Engineer: The target is a PqqD family protein from Lentisphaerota: MKLNPFVMMREEFDGTGIVFDPDRNKAISLNSTGVAVWKVLASGGTEADAIHAILAEFSDVTEAQAKQDVAKFFGVLREKGLLTDE

The starting antibody Fv, numbered sequentially along its heavy (H:) and light (L:) chains, is: VH: QVQLVQSGAEVKKPGSSVKVSCKASGGTSAFKSDHWVRQAPGQGLEYLGYIDDNSDVKNYNEKFKGRVTITADKSTSTAYMELSSLRSEDTAVYYCARVEQYYGRPSKMYWGQGTMVTVSS VL: DVVMTQSPLSLPVTLGQPASISCRSSQSLVNSEGDTYLYWFQQRPGQSPRRLIYKVSNRDSGVPDRFSGSGSGTDFTLKISRVEAEDVGVYYCMQAFEFPVTFGQGTKLEIK

Predicted starting complex, target first:
Amino acid sequence: MKLNPFVMMREEFDGTGIVFDPDRNKAISLNSTGVAVWKVLASGGTEADAIHAILAEFSDVTEAQAKQDVAKFFGVLREKGLLTDE
Amino acid sequence: QVQLVQSGAEVKKPGSSVKVSCKASGGTSAFKSDHWVRQAPGQGLEYLGYIDDNSDVKNYNEKFKGRVTITADKSTSTAYMELSSLRSEDTAVYYCARVEQYYGRPSKMYWGQGTMVTVSS
Amino acid sequence: DVVMTQSPLSLPVTLGQPASISCRSSQSLVNSEGDTYLYWFQQRPGQSPRRLIYKVSNRDSGVPDRFSGSGSGTDFTLKISRVEAEDVGVYYCMQAFEFPVTFGQGTKLEIK
């Protein structure tokens, strides 16, 4: 799975983020877990890496919940055309 | 409106490293990314990688992983590309390119003037 | 990596005549929402590249309307309706559908 290299994300002070696709003029808001997942994917990481990052960063999240949250987030990215399946 | 000025030409020996700077002036966008591309003499364009200046996320073309490092200094509006373990085939002009996103408008892309890096013994 | 293949690699053209450059990608550049991430660049002799066309057919600011882009999926075309002396240079297609960004080999346009 790969991200479009021209899509950018700005992290806000409260840990949320805004993702922009510069050639589609679309903006997507991310919560703090979405920001963590985005950073992994944009750096070339895998779904497993994203799950690991969630578990490492958010102490109140179970592995089952992290898997669900990452899968849901990937679904949103695919729906928005930001993530390719290869 | 945005101008990218790169550091000057360099002559390097095999096995050494080079660090090319790219200083930006102007620009009003909240969303910026800096991309690095090289062009060997008489050849086409080859992509090295990028940094998202907003999130500090970086990714490198697998061809150069382990040898390339891309950074940015927001306080000086300067991006850097460092290539280590230089070989003669790394002789090329190195370009920085900036993509700026403006809310409600198409992106803009700016290019530096290029930095010639010559690797010879 | 996505392979970008241009044709022709050398394009001698008479002033005032049209020119056409083809670009083919090794996979579709269309995302799930129908956006196509194909771009065209011009590099004049001794200069840095300049973006001409973004997302198949959109001219960048300041690009003359004699330049047009078209195509879909894996097959794309850049056309110049009436070639001028200032159009001499090398033209590259580029994909930004997936990392890493990749370029075609380049098409050298010359006035014959």

Analyst: Every structure and effect here comes from a computed prediction of the interface, and none has been confirmed by experiment.

Engineer: What does the first step, H:F31I + H:K32V in CDR-H1, do?

Analyst: The predicted effect is neutral, so the start remains the running best. H:I31 keeps the phenylalanine's contacts with target M8, R10 and F20 but misses I18. H:32 only grazes target M8, whether as lysine or valine.

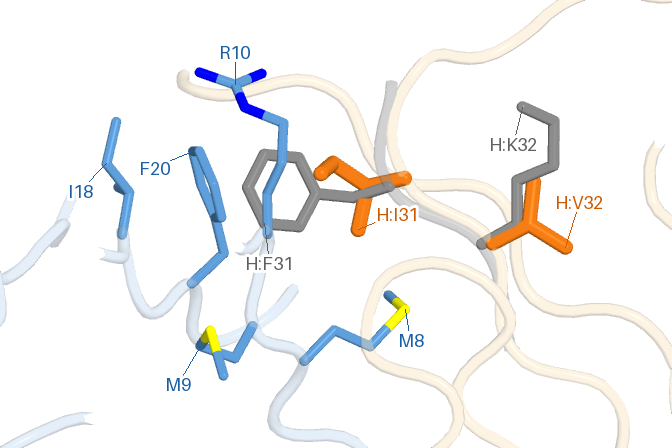
H:F31I + H:K32V near target M8, R10, I18 and F20, with old side chains gray, new ones orange and target residues blue. These views use one predicted model apiece and draw its polar contacts as dashes; a bond that most other predictions lack is treated as absent in the text.

Engineer: And L:A96N, in CDR-L3?

Analyst: A large predicted loss. L:A96 rests against target F6 while its backbone hydrogen-bonds to N4. The variant cannot be placed reliably, but asparagine may be too big or too polar for that space.

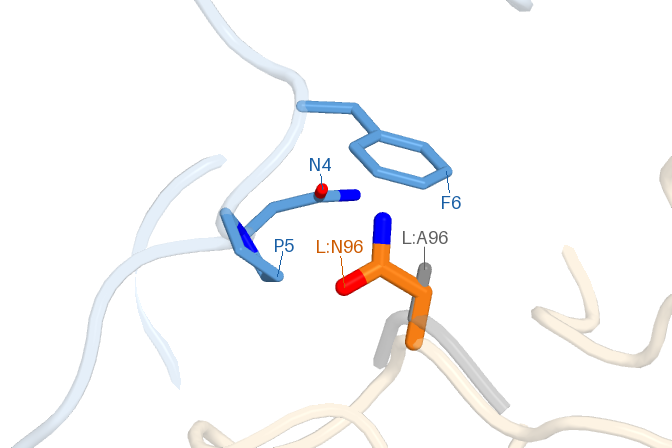
L:A96N laid onto the earlier design's pose, beside target N4, P5 and F6.

Engineer: What about H:N54G + L:A96S, in CDR-H2 and CDR-L3?

Analyst: The pair is predicted to improve binding and becomes the running best. H:N54 leans on target R10, whereas H:G54 forms a backbone-to-backbone hydrogen bond with E11, and H:A30 now meets R10. L:S96 keeps the alanine's contacts with target N4 and F6 and adds P5. Glycine's flexibility may let the backbones pair, and serine may fit because it is small, but neither edit can be credited alone.

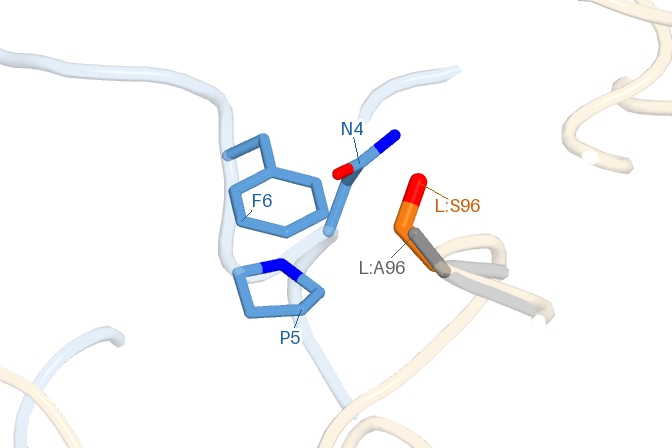
L:A96S beside target N4, P5 and F6.

Engineer: In the same loops, how does H:K58N + L:E98W fare?

Analyst: The predicted effect is strongly negative. In the running best, the H:K58 backbone hydrogen-bonds to target S43, while L:E98 lies against target K2 and hydrogen-bonds to T84. No dependable arrangement emerges for the variant. A bulky indole could suit that polar spot poorly, though either edit may be responsible.

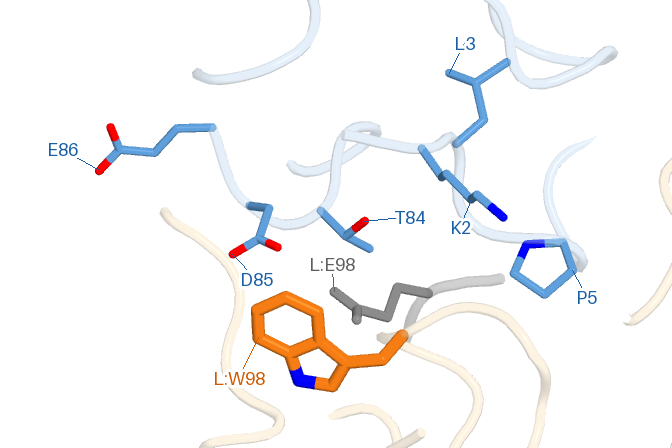
L:E98W among target K2, L3, T84 and E86.

Engineer: Next is H:Y103F + L:F97L, in CDR-H3 and CDR-L3.

Analyst: Predicted binding is essentially unchanged, and the pair is not kept. H:F103 still sits against target F20, and L:L97 against T84. Those contacts appear to need neither the tyrosine hydroxyl nor a ring at L:97.

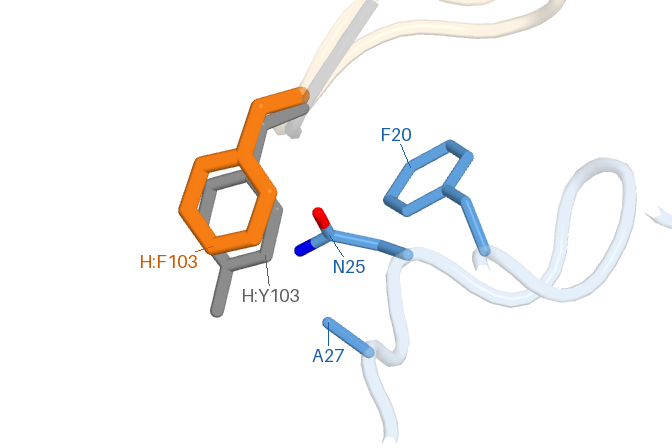
H:Y103F near target F20, N25 and A27.

Engineer: What happens with H:D52L, in CDR-H2?

Analyst: It is predicted to impair binding severely. H:D52 touches target M8 and hydrogen-bonds to the M9 backbone. A leucine side chain cannot form that bond, which is a plausible cause, although the variant's placement is uncertain.

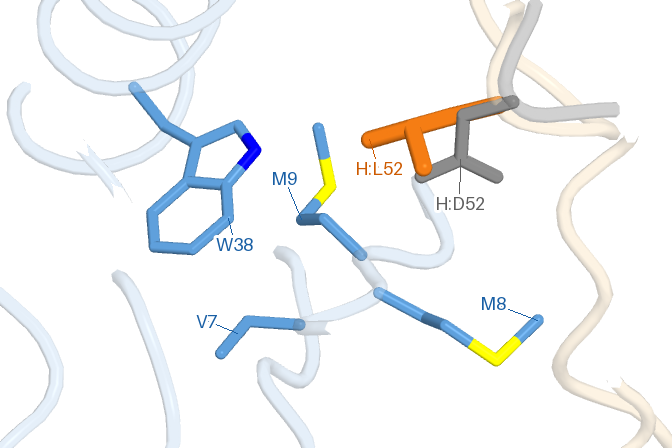
H:D52L near target V7, M8, M9 and W38.

Engineer: And H:R105K + L:E98R, in CDR-H3 and CDR-L3?

Analyst: That gives a large predicted loss, with no trustworthy model of the complex. H:R105 only brushes target P22, and lysine preserves its charge. L:E98R, however, puts a positive charge where glutamate adjoins target K2. Repulsion is a reasonable suspicion, though this step does not isolate it.

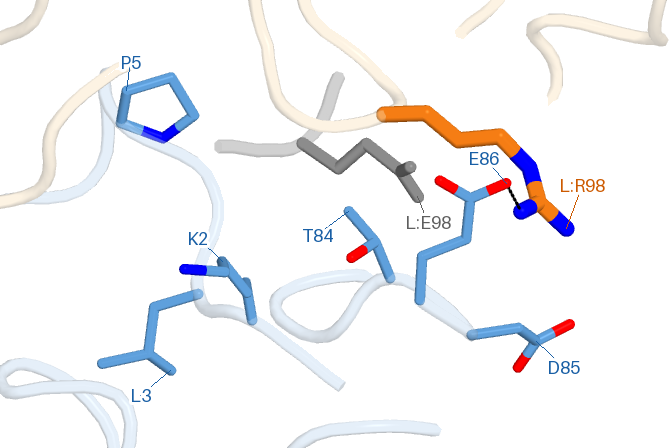
L:E98R among target K2, T84, D85 and E86.

Engineer: What does H:D52I do?

Analyst: Its predicted effect is strongly negative, and its contacts are unresolved. Isoleucine branches differently from leucine but likewise offers the target M9 backbone no partner. Hydrophobic bulk beside M8 seems a poor substitute for aspartate's hydrogen bond.

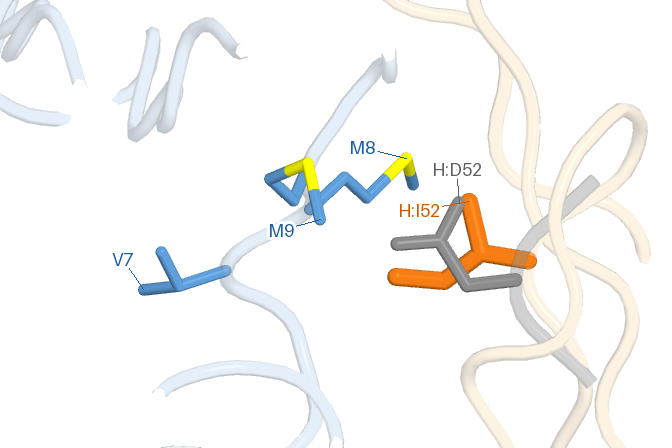
H:D52I laid onto the earlier design's pose, beside target V7, M8 and M9.

Engineer: How about H:Y50F + L:Y37R, in CDR-H2 and CDR-L1?

Analyst: A predicted loss. H:Y50 hydrogen-bonds to the backbone of target A42, and L:Y37 to target D21 and R24. Phenylalanine lacks the hydroxyl, while arginine would bring positive charge toward R24. Either might hurt, and the variant's structure is too uncertain to say which.

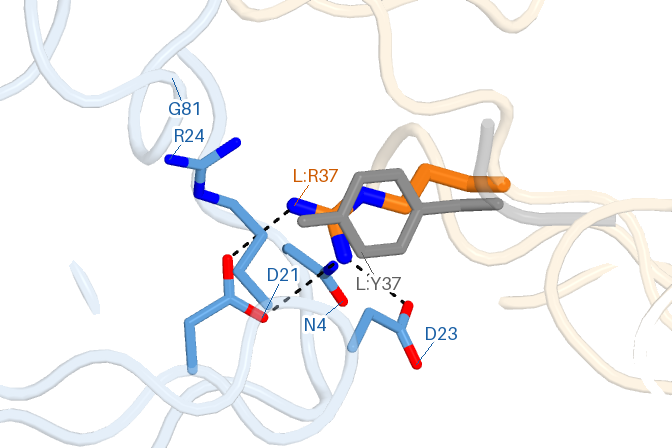
L:Y37R near target N4, D21, D23 and R24.

Engineer: And H:V57Y, in CDR-H2?

Analyst: It is predicted to impair binding greatly. The compact valine nestles against K39 and A42 on a target helix. The variant has no well-defined position, so crowding by the larger ring is only an inference.

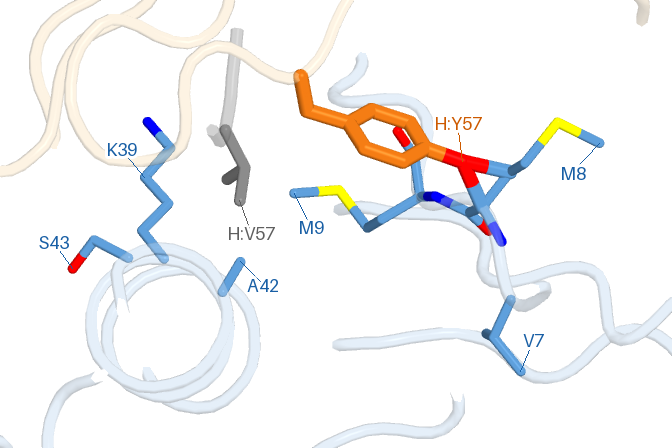
H:V57Y near target M9, K39, A42 and S43.

Engineer: What comes of H:M109F, in CDR-H3?

Analyst: A predicted gain, and the edit joins the running best. Methionine makes no consistent contact with the target, whereas phenylalanine reaches F6. Its rigid ring probably helps enclose that aromatic side chain, outweighing a lost contact between L:F99 and target P5.

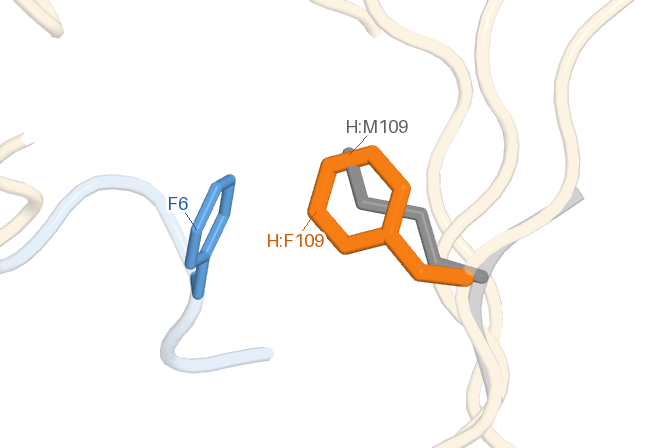
H:M109F beside target F6.

Engineer: Next comes H:N59Y + L:S32V, in CDR-H2 and CDR-L1.

Analyst: The predicted effect is negative. H:N59 hydrogen-bonds to the target backbone at A42, and L:S32 at R78 and G81. Their replacements offer only packing, tyrosine on target S43 and G44, and valine on R78. Backbone bonds from L:S96 to target N4 and L:F99 to target L3 also vanish. Trading hydrogen bonds for bulk seems costly, but each edit's share is unknown.

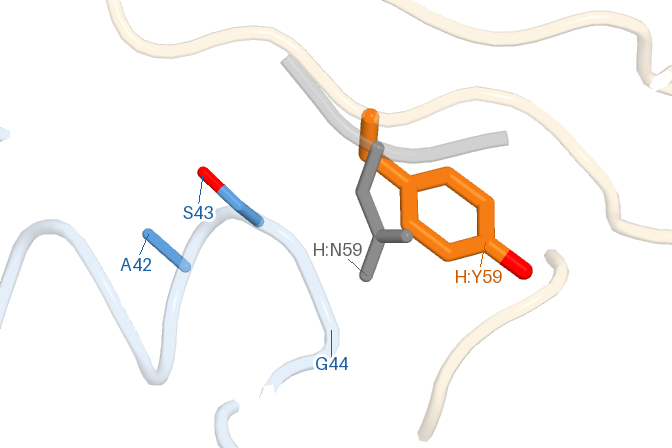
H:N59Y beside target A42, S43 and G44.

Engineer: What about H:R105S, in CDR-H3?

Analyst: No appreciable change is predicted, so the running best stands. Arginine just skims target N25, and serine P22. This tolerance adds to the suspicion that L:E98R drives the loss when paired with H:R105K.

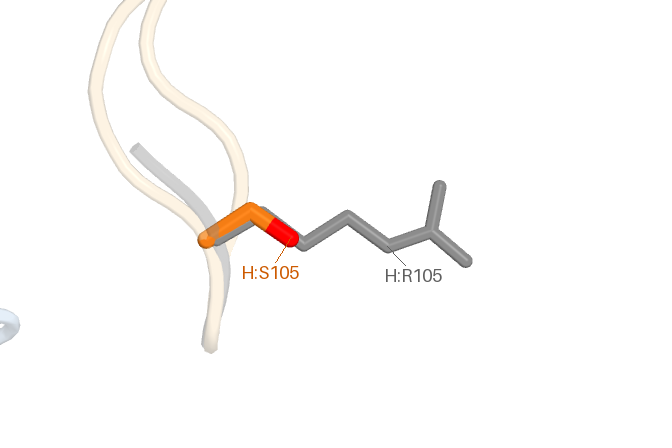
H:R105S, with no target residue close enough to be drawn.

Engineer: How does H:D52E + L:S32R fare?

Analyst: The pair is predicted to impair binding. H:E52 retains the bond to the target M9 backbone. L:R32 gives up serine's bonds to the target backbone at R78 and G81, instead lying against R78 and forming a salt bridge with D85. A new salt bridge thus does not guarantee a predicted gain.

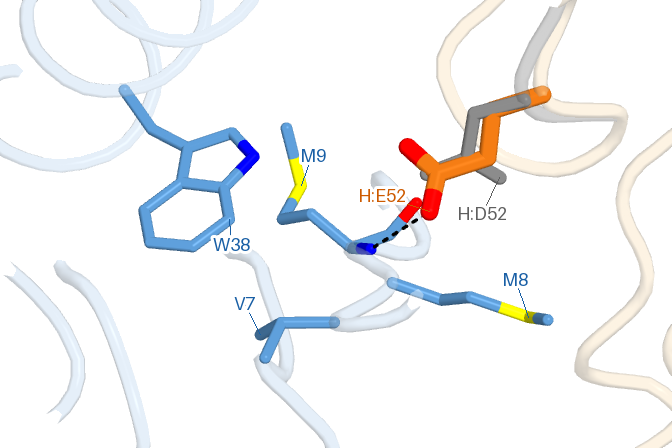
H:D52E near target V7, M8, M9 and W38.

Engineer: And L:E98F, in CDR-L3?

Analyst: This is a predicted loss. Glutamate forms a salt bridge with target K2, despite lying near the acidic E86. Phenylalanine leaves K2 for T84, and the backbone bonds from L:S96 and L:F99 to target N4 and L3 disappear. The charge pair may help hold this loop in place.

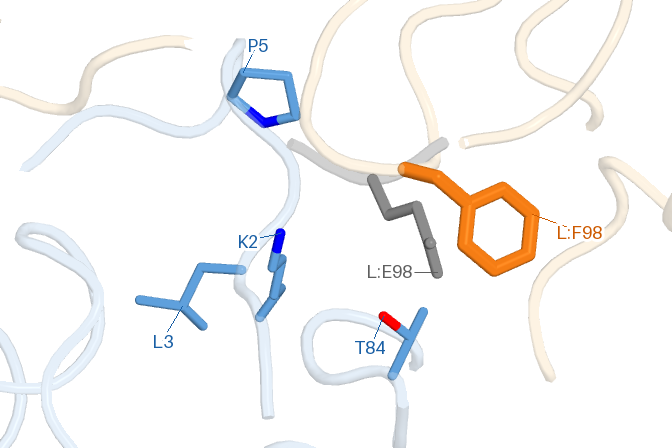
L:E98F near target K2, L3, P5 and T84.

Engineer: What does H:D52E do by itself?

Analyst: The predicted effect is negative even without L:S32R. Glutamate keeps the target M8 contact and the M9 backbone bond, and adds packing against M9, so the contacts do not explain the loss. Its extra methylene might strain the fit.

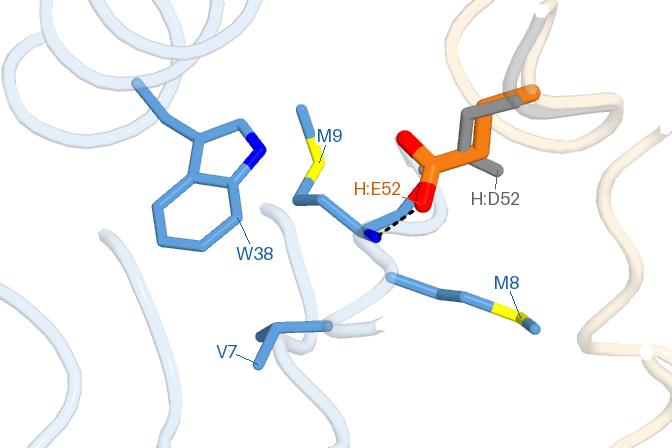
H:D52E beside target V7, M8, M9 and W38.

Engineer: And H:D52G?

Analyst: A large predicted loss. Glycine has no lasting contact with the target, and its neighbours let go too: H:S33 leaves target M8, while H:G54 and H:S55 lose their backbone bonds to E11 and M9. Aspartate appears to organize this stretch of CDR-H2 against the target strand.

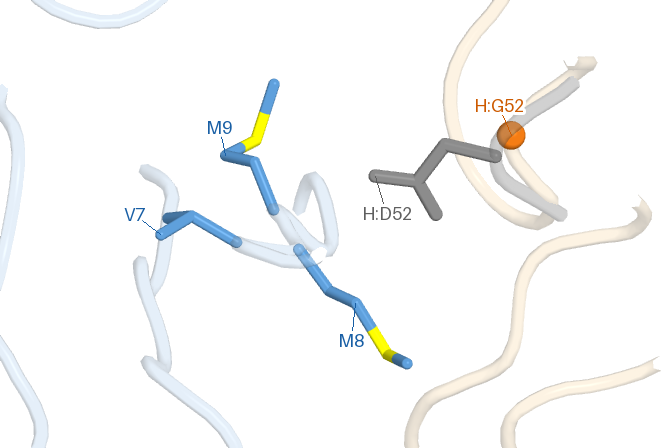
H:D52G beside target V7, M8 and M9.

Engineer: What happens with L:Y37D, in CDR-L1?

Analyst: It is predicted to improve binding and is carried forward. Its own contacts do not explain why: tyrosine's hydrogen bond to target D21 goes, and aspartate sits near the like-charged D23. The surroundings shift, however. L:N31 leaves target G81 to hydrogen-bond with D23, which loses its bond to H:S107. L:D35 also meets target D23, and H:Q101 gains a bond to the F6 backbone. The benefit may come from that rearrangement.

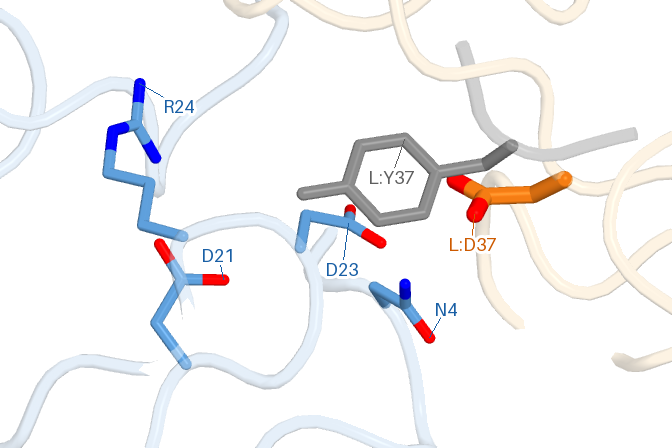
L:Y37D near target N4, D21, D23 and R24.

Engineer: Which design is best overall?

Analyst: The one carrying H:N54G + H:M109F + L:Y37D + L:A96S. It shows a large predicted gain over the start, with moderate confidence in the modelled interface. Its sequence is: VH: QVQLVQSGAEVKKPGSSVKVSCKASGGTSAFKSDHWVRQAPGQGLEYLGYIDDGSDVKNYNEKFKGRVTITADKSTSTAYMELSSLRSEDTAVYYCARVEQYYGRPSKFYWGQGTMVTVSS VL: DVVMTQSPLSLPVTLGQPASISCRSSQSLVNSEGDTDLYWFQQRPGQSPRRLIYKVSNRDSGVPDRFSGSGSGTDFTLKISRVEAEDVGVYYCMQSFEFPVTFGQGTKLEIK

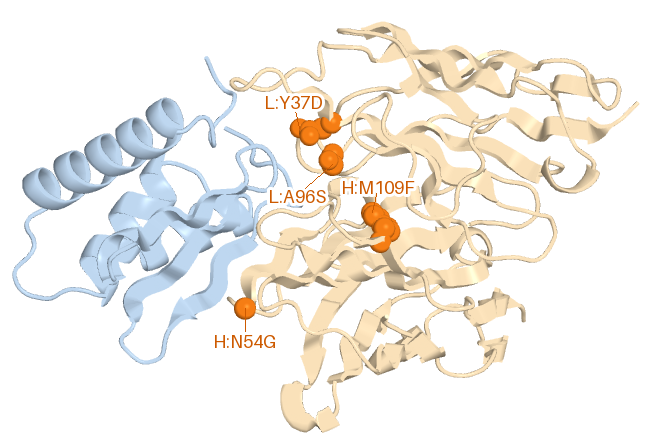
The whole final complex, with the target pale blue, the binder pale orange and side chains that differ from the start as orange spheres.

Engineer: So what does this target want from a binder?

Analyst: The predictions favor a largely hydrophobic pocket around target F6, built from H:H35, H:V99, L:M94 and an aromatic ring at H:109, with a small residue at L:96. Nearby, H:F31, H:Q101 and H:Y103 cover target F20, and both aromatic positions tolerate the hydrophobic replacements tried.

They also favor hydrogen bonds to the target's backbone along M9 to E11. Aspartate at H:52 outperforms leucine, isoleucine, glutamate and glycine, suggesting that both polarity and length matter. H:G54 and H:S55 extend the pairing, although H:N54G is only assessed together with L:A96S. Compact valine at H:57 suits the target helix, and glutamate at L:98 complements target K2. Aspartate is preferred to tyrosine at L:37, perhaps indirectly.

The predictions argue against asparagine at L:96, tyrosine at H:57 and giving up the acid at L:98. Less directly, since the evidence comes from paired edits, they discourage replacing the small polar side chains at H:59 and L:32 with bulkier ones.